The target is thiamine diphosphokinase from a Marinimicrobia bacterium.

Target sequence: MKSLFKSPIVILVNGLFPTSPAPLEILENAGTVICTDGAINKLEKLDLIPHIIIGDLDSKDIHIEFKGLIVRDTNQYNTDLEKALGWAVMNNVKRLTILGATGLREDMTLANHYILFDYYDKIEIKMITDYHTISCHKGKQSFHSSPGKNISLFVKDYDTTVSTINLKYSLNKSLLDPSSRAISNESLTDNFEVDSSGPILVFKDHLES

Starting binder sequence: FDPLEADKRHIGFYNVEIDLNPPDGPVVYANKHRKDGSLVEKVKLEGKFKTFDEIKAAARKAIDIVEARLS

All structures and binding effects described here come from computation rather than measurement.

## Design 1: N31D+H33R+K42R

Binder H33 rests against target S59, which binder N31 and K42 only graze. According to the prediction, N31D+H33R+K42R makes the binder far worse at holding the target. No reliable bound structure emerges, and no single mutation can be blamed. The starting sequence remains the working design.

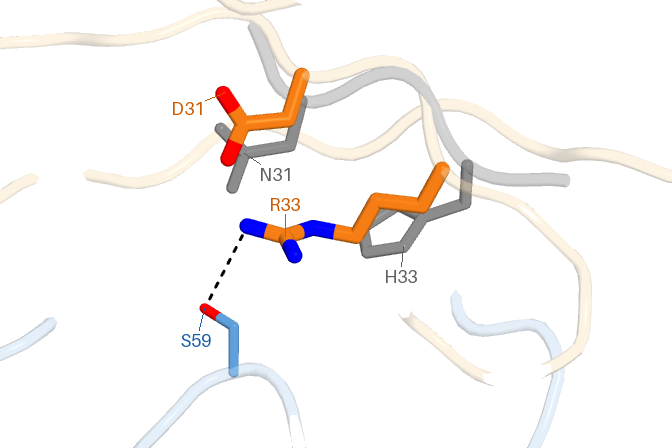
H33R and N31D near target S59, with old side chains gray, new ones orange and target residues blue. In every panel, a dashed line is a polar contact in that particular model; the text counts only contacts that most of the models share.

## Design 2: N21K

Binder loop residue N21 contacts target D73 and hydrogen-bonds with target T74. In predicted binding, the N21K variant is improved, and it becomes the working design. Lysine only brushes T74, but binder E17 gains a salt bridge to target R72 and binder N15 settles against target F66, which may outweigh the loss.

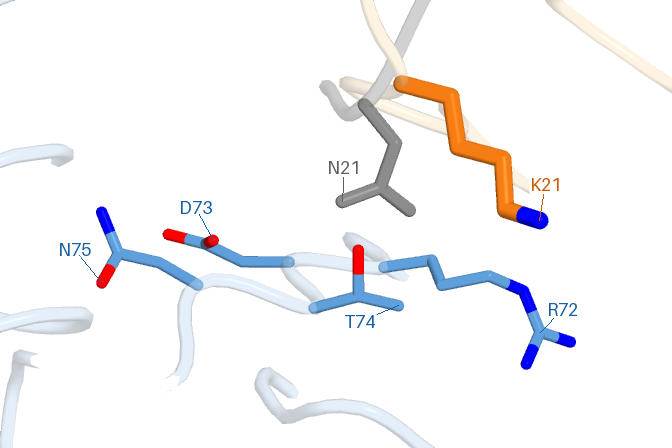
N21K beside target R72, D73, T74 and N75.

## Design 3: E17Y+L39Y+T51M

E17, on the binder's first strand, contacts target I70 and pairs with R72. In the binder's loops, L39 has no stable partner and T51 grazes target M1. For this binder, E17Y+L39Y+T51M is predicted to hinder binding severely and is discarded. The binder shifts, and Y17 keeps I70 but cannot form the salt bridge, one plausible contributor.

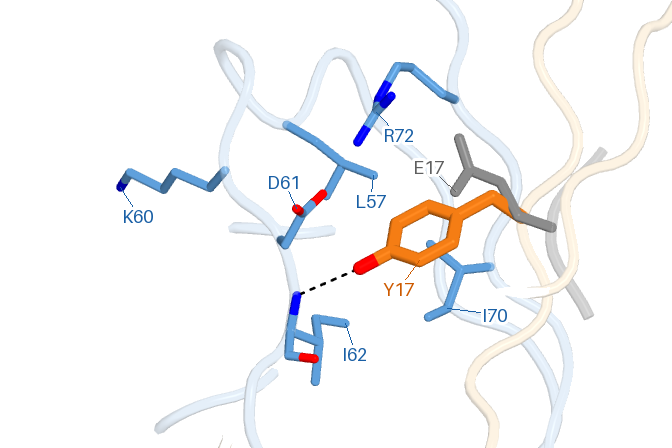
E17Y among target residues including I62, I70 and R72.

## Design 4: V16A

V16, on the same strand, makes backbone hydrogen bonds with target G68 and I70 and leans on L69. The model has V16A binding the target far worse, so valine stays. No dependable complex is found, perhaps because alanine covers L69 poorly and favors strand geometry less.

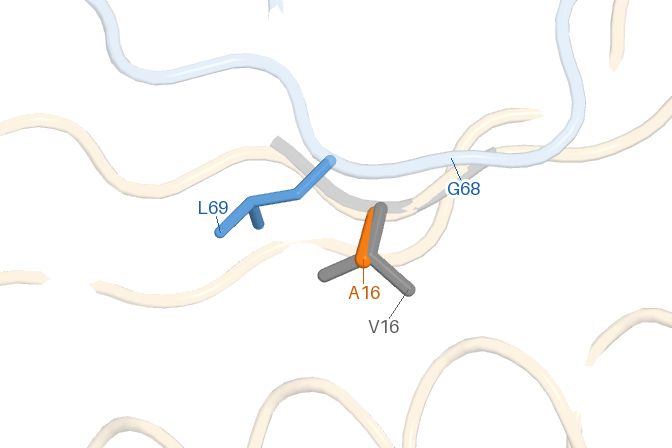
V16A opposite target G68 and L69.

## Design 5: L39F

Binder loop residue L39 makes no lasting target contact. The L39F mutation compromises predicted affinity and is set aside. The ring reaches target K60 and its backbone bonds to D61, while target R72 trades its salt bridge from binder E17 to D19. That rearrangement may cost more than the new contacts return.

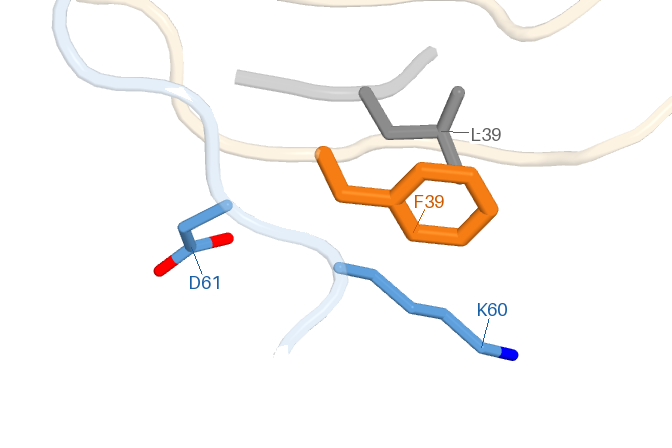
L39F beside target K60 and D61.

## Design 6: F1M+V16I+K21N

The binder's terminal F1 lacks a steady partner, V16 lies against target L69, and K21 brushes target T74. By the prediction, F1M+V16I+K21N makes the binder better at holding the target, and all three are carried forward. I16 preserves valine's contacts, N21 recovers its hydrogen bonds to T74, and binder I55 meets target M1. Fuller hydrophobic coverage of L69 may help, although no mutation is isolated.

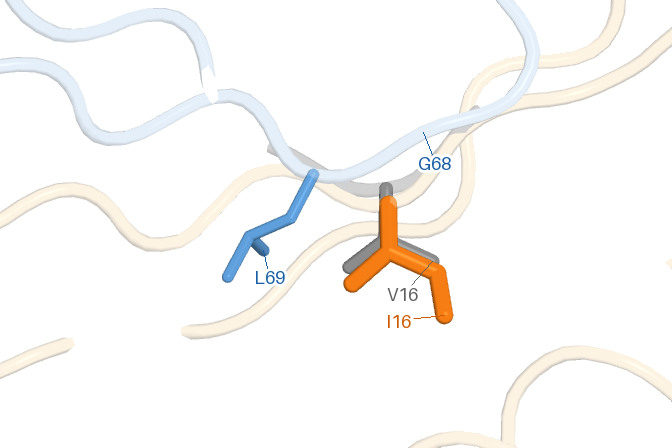
V16I opposite target G68 and L69.

## Design 7: R60E

R60 sits on the binder's helix without consistently touching the target. The R60E variant is impaired in modelled binding and is dropped. Glutamate finds no partner either, so the contacts leave this result unexplained.

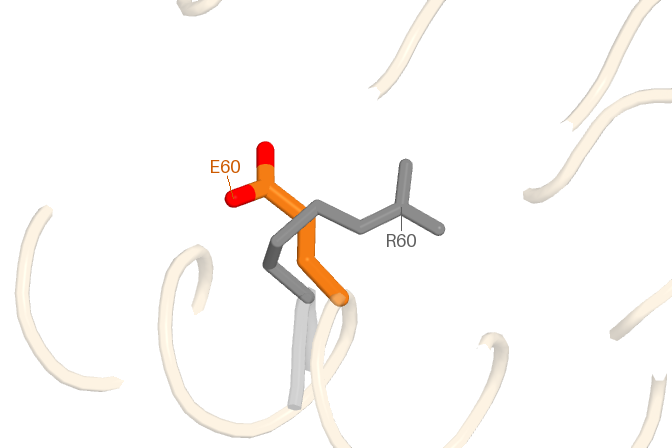
R60E, with no target residue near enough to draw.

## Design 8: I16W+K50E+F52Y

Binder I16 pairs with the target strand, loop residue K50 grazes target M1, and helix residue F52 contacts target M1, L4 and L69 while bonding to the backbone of K2. Together, I16W+K50E+F52Y is expected to hinder binding greatly and is rejected. W16 keeps the strand pairing and E50 skims target M1 and K2, but Y52 retains only target L4. A hydroxyl in this hydrophobic patch, or tryptophan's bulk, could be responsible.

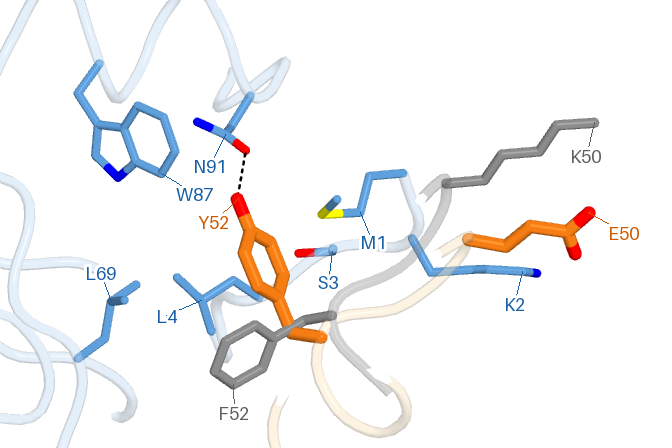
F52Y and K50E with target residues including M1, K2, L4 and L69.

## Design 9: F52K

F52K alone replaces the binder ring that lies against target M1, L4 and L69. The computed result is weaker binding, and F52 is retained. Lysine holds no stable contact, and the binder moves, bringing its helix against target W87 and M90. A charged side chain probably suits the original nonpolar patch poorly.

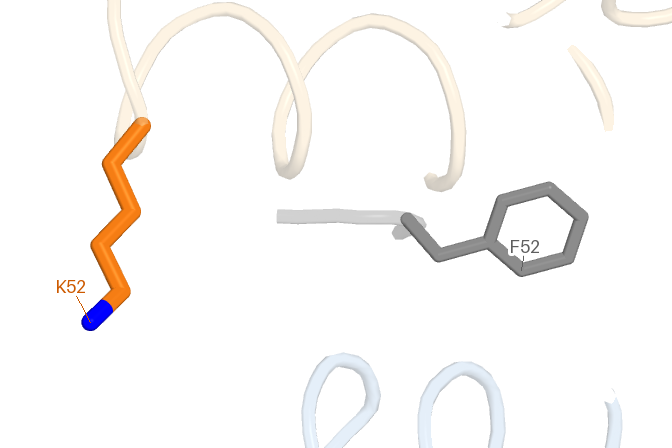
F52K, with the old binder overlaid on the new pose and no target residue within drawing range.

## Design 10: N21L

Binder N21 hydrogen-bonds with target T74, including its backbone. The N21L mutation sharply compromises predicted affinity and is not kept. Leucine only skims target R72 and T74. Because lysine also gave up these bonds yet fared well in an earlier background, the likelier problem is a nonpolar side chain in polar surroundings.

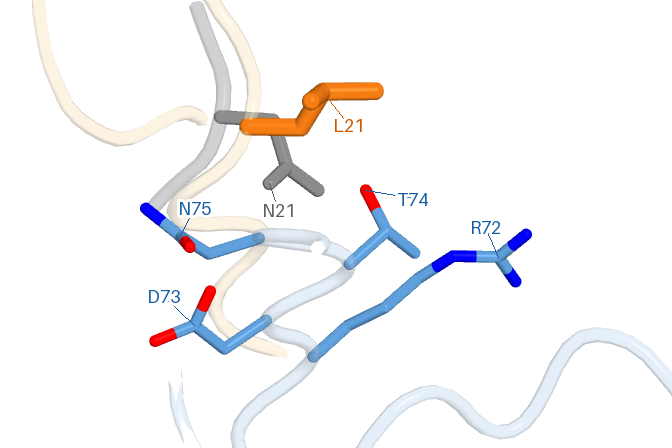
N21L beside target R72, D73, T74 and N75.

## Design 11: K32P+L39F+I55M

Binder K32, on the second strand, and L39 lack steady contacts, while helix residue I55 rests on target M1. According to the model, K32P+L39F+I55M holds the target better, making it the working design. P32 has no partner, M55 grazes target M1, and F39 meets target K60. Binder E17 and K42 gain hydrogen bonds to target S59. Since L39F alone was unfavorable earlier, either its effect depends on context or its companions outweigh it.

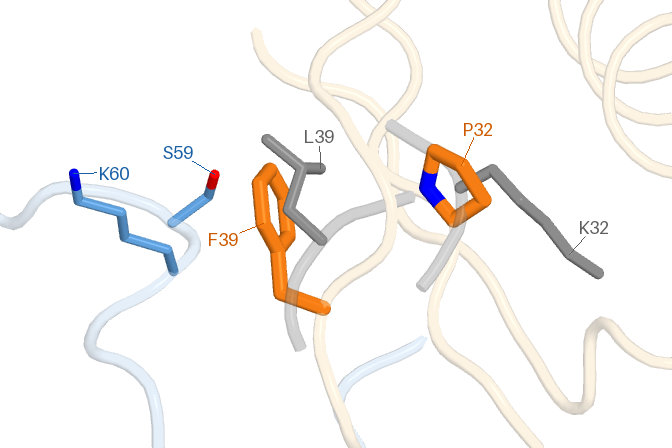
L39F and K32P with target S59 and K60.

## Design 12: D2E+F13W+P22G

F13, on the binder's first strand, lies against target E65 and K67, whereas binder loop residues D2 and P22 have no regular partners. Predicted binding of D2E+F13W+P22G is essentially unchanged, and the working design stands. Tryptophan keeps the same neighbors and both loop positions stay unengaged, suggesting that either ring can serve here.

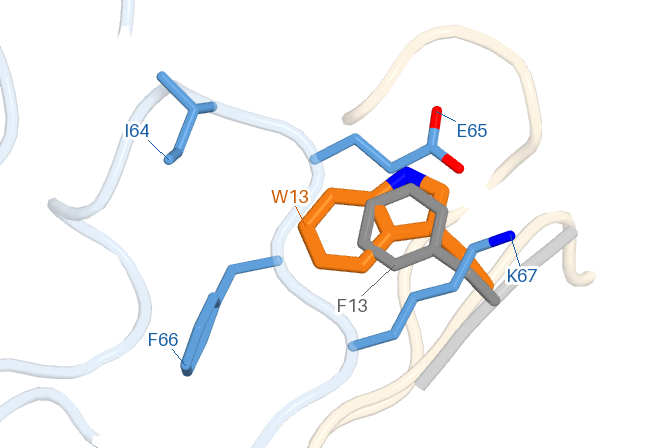
F13W alongside target I64, E65, F66 and K67.

## Design 13: K8R

K8, in the binder's N-terminal loop, has no persistent target contact. For this binder, K8R is predicted to help binding and is adopted. Arginine also stays unengaged, but binder M1 now meets target G68 and L69, and binder P3 meets target K67, although binder E17 and N31 lose hydrogen bonds to target S59. The benefit is probably indirect, through repositioning of the loop.

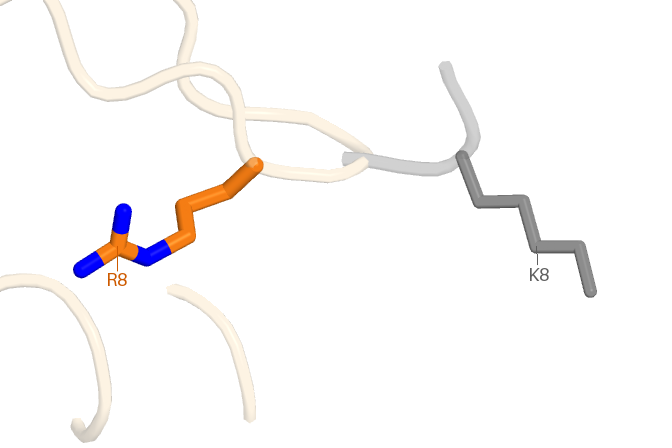
K8R, with the old binder superposed on the new pose and no target residue close enough to show.

## Design 14: T51S

T51, just before the binder's helix, lightly touches target M1. T51S is computed to make the binder bind worse, so threonine stays. Serine grazes target M1 and K2, while binder M1 and P3 lose their hold on target K67, G68 and L69. That loss may explain the decline, though its link to the missing methyl group is unclear.

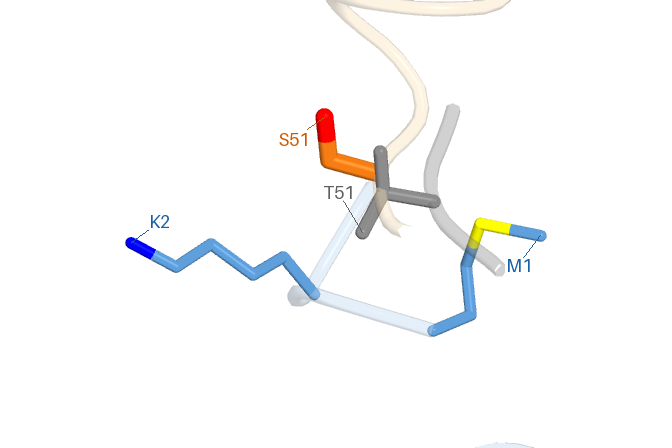
T51S near target M1 and K2.

## Design 15: N15K+K50Y+F52Y

Binder strand residue N15 hydrogen-bonds to the backbone of target F66, binder K50 brushes target M1, and binder F52 covers target L4 and L69. N15K+K50Y+F52Y greatly compromises expected affinity and is discarded. K15 bonds to the backbone of target I64 instead, Y50 is unengaged, and Y52 keeps phenylalanine's partners. Binder M1 loses its contacts and E17 its salt bridge, suggesting a wider disturbance that cannot be assigned to one mutation.

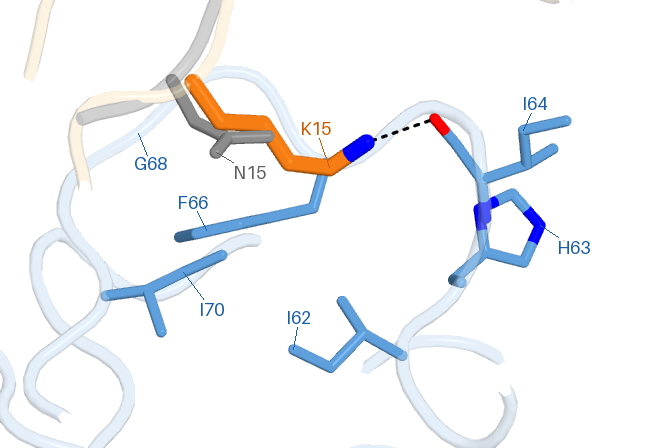
N15K among target residues including I64, F66 and I70.

## Design 16: H33F

H33, on the binder's second strand, now rests against target H63. The prediction is that H33F leaves the binder worse at holding the target, and histidine remains. Phenylalanine merely grazes target S59, and the contacts of binder M1 and P3 disappear. The smaller, more polar histidine ring may fit this edge better.

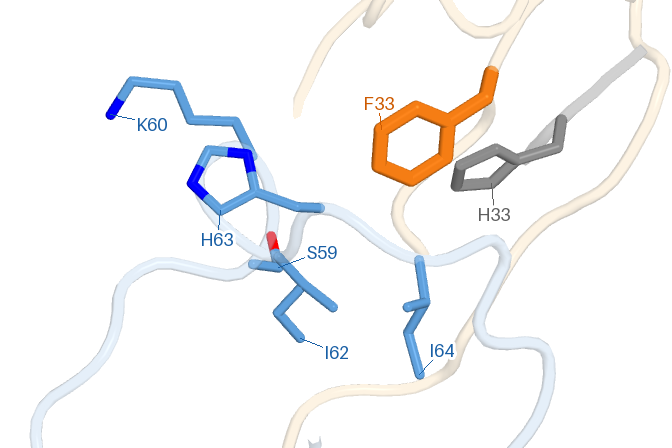
H33F with target residues including S59, I62 and H63.

## Design 17: N21L

N21L is tried in the current working design, where binder N21 touches target D73 and hydrogen-bonds with T74. Modelled binding is again severely impaired, and asparagine is kept. This time leucine does lie against target T74 and N75, suggesting that nonpolar contact cannot substitute for a polar side chain here.

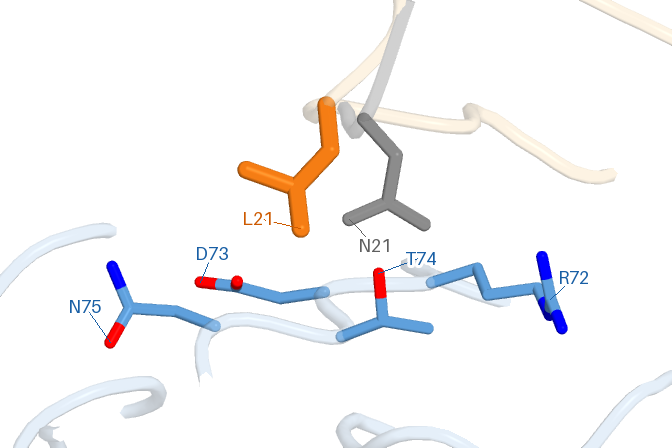
N21L with target R72, D73, T74 and N75.

## Design 18: D19Y

D19, ending the binder's first strand, makes marginal contact with target R72. D19Y is predicted to be roughly binding-neutral and is not adopted. Tyrosine lies along R72 and hydrogen-bonds to it, while binder M1 trades target L69 for target L4. Gains and losses may cancel.

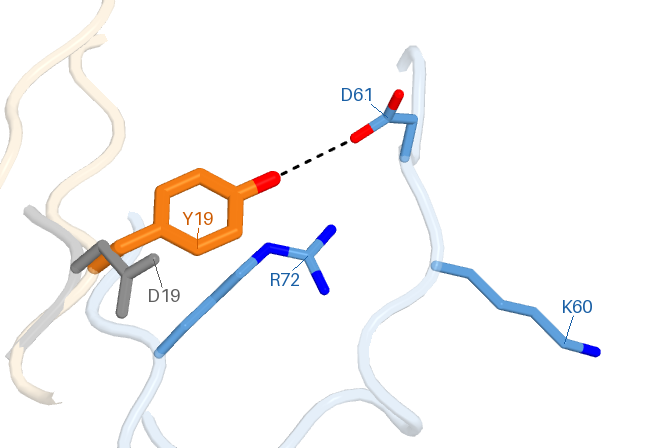
D19Y with target K60, D61 and R72.

## What the target favors

The best overall is design 13, which carries F1M+K8R+V16I+K32P+L39F+I55M and is predicted to bind far better than the starting binder, with a confidently modelled interface.

Final binder sequence: MDPLEADRRHIGFYNIEIDLNPPDGPVVYANPHRKDGSFVEKVKLEGKFKTFDEMKAAARKAIDIVEARLS

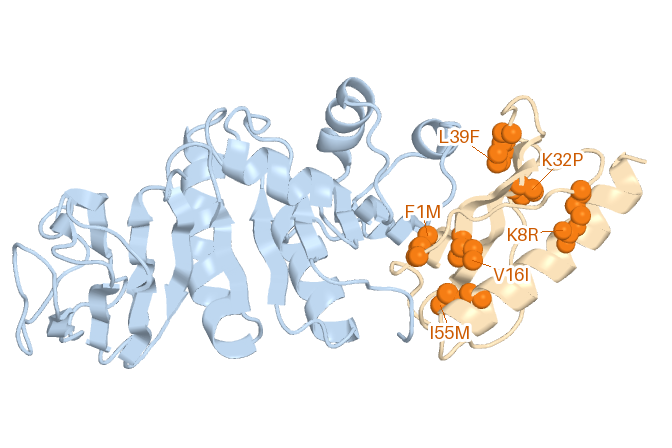
The final complex, with the target pale blue, the binder pale orange and side chains that differ from the start as orange spheres.

The predictions favor a binder strand that pairs, through the backbone of positions 16, 18 and 20, with target G68, I70 and R72. Branched hydrophobic side chains at these positions cover target L69 and V71, and phenylalanine at binder position 52 extends that patch to target L4. Polar contacts flank this core: binder N15 bonds to the backbone of target F66, and binder E17 pairs with target R72. Position 21, facing target T74, favors a polar residue such as asparagine or lysine.

At the edges, the models favor histidine at binder position 33 and arginine at 8, with the N-terminal loop lying over target K67 to L69. Position 13 appears to accept phenylalanine or tryptophan, and 19 aspartate or tyrosine. The predictions argue most strongly against alanine at 16 and leucine at 21, and also against lysine at 52, phenylalanine at 33, serine at 51 and glutamate at 60. Tyrosine at 17 or 52 is suspect, but appears only alongside other mutations.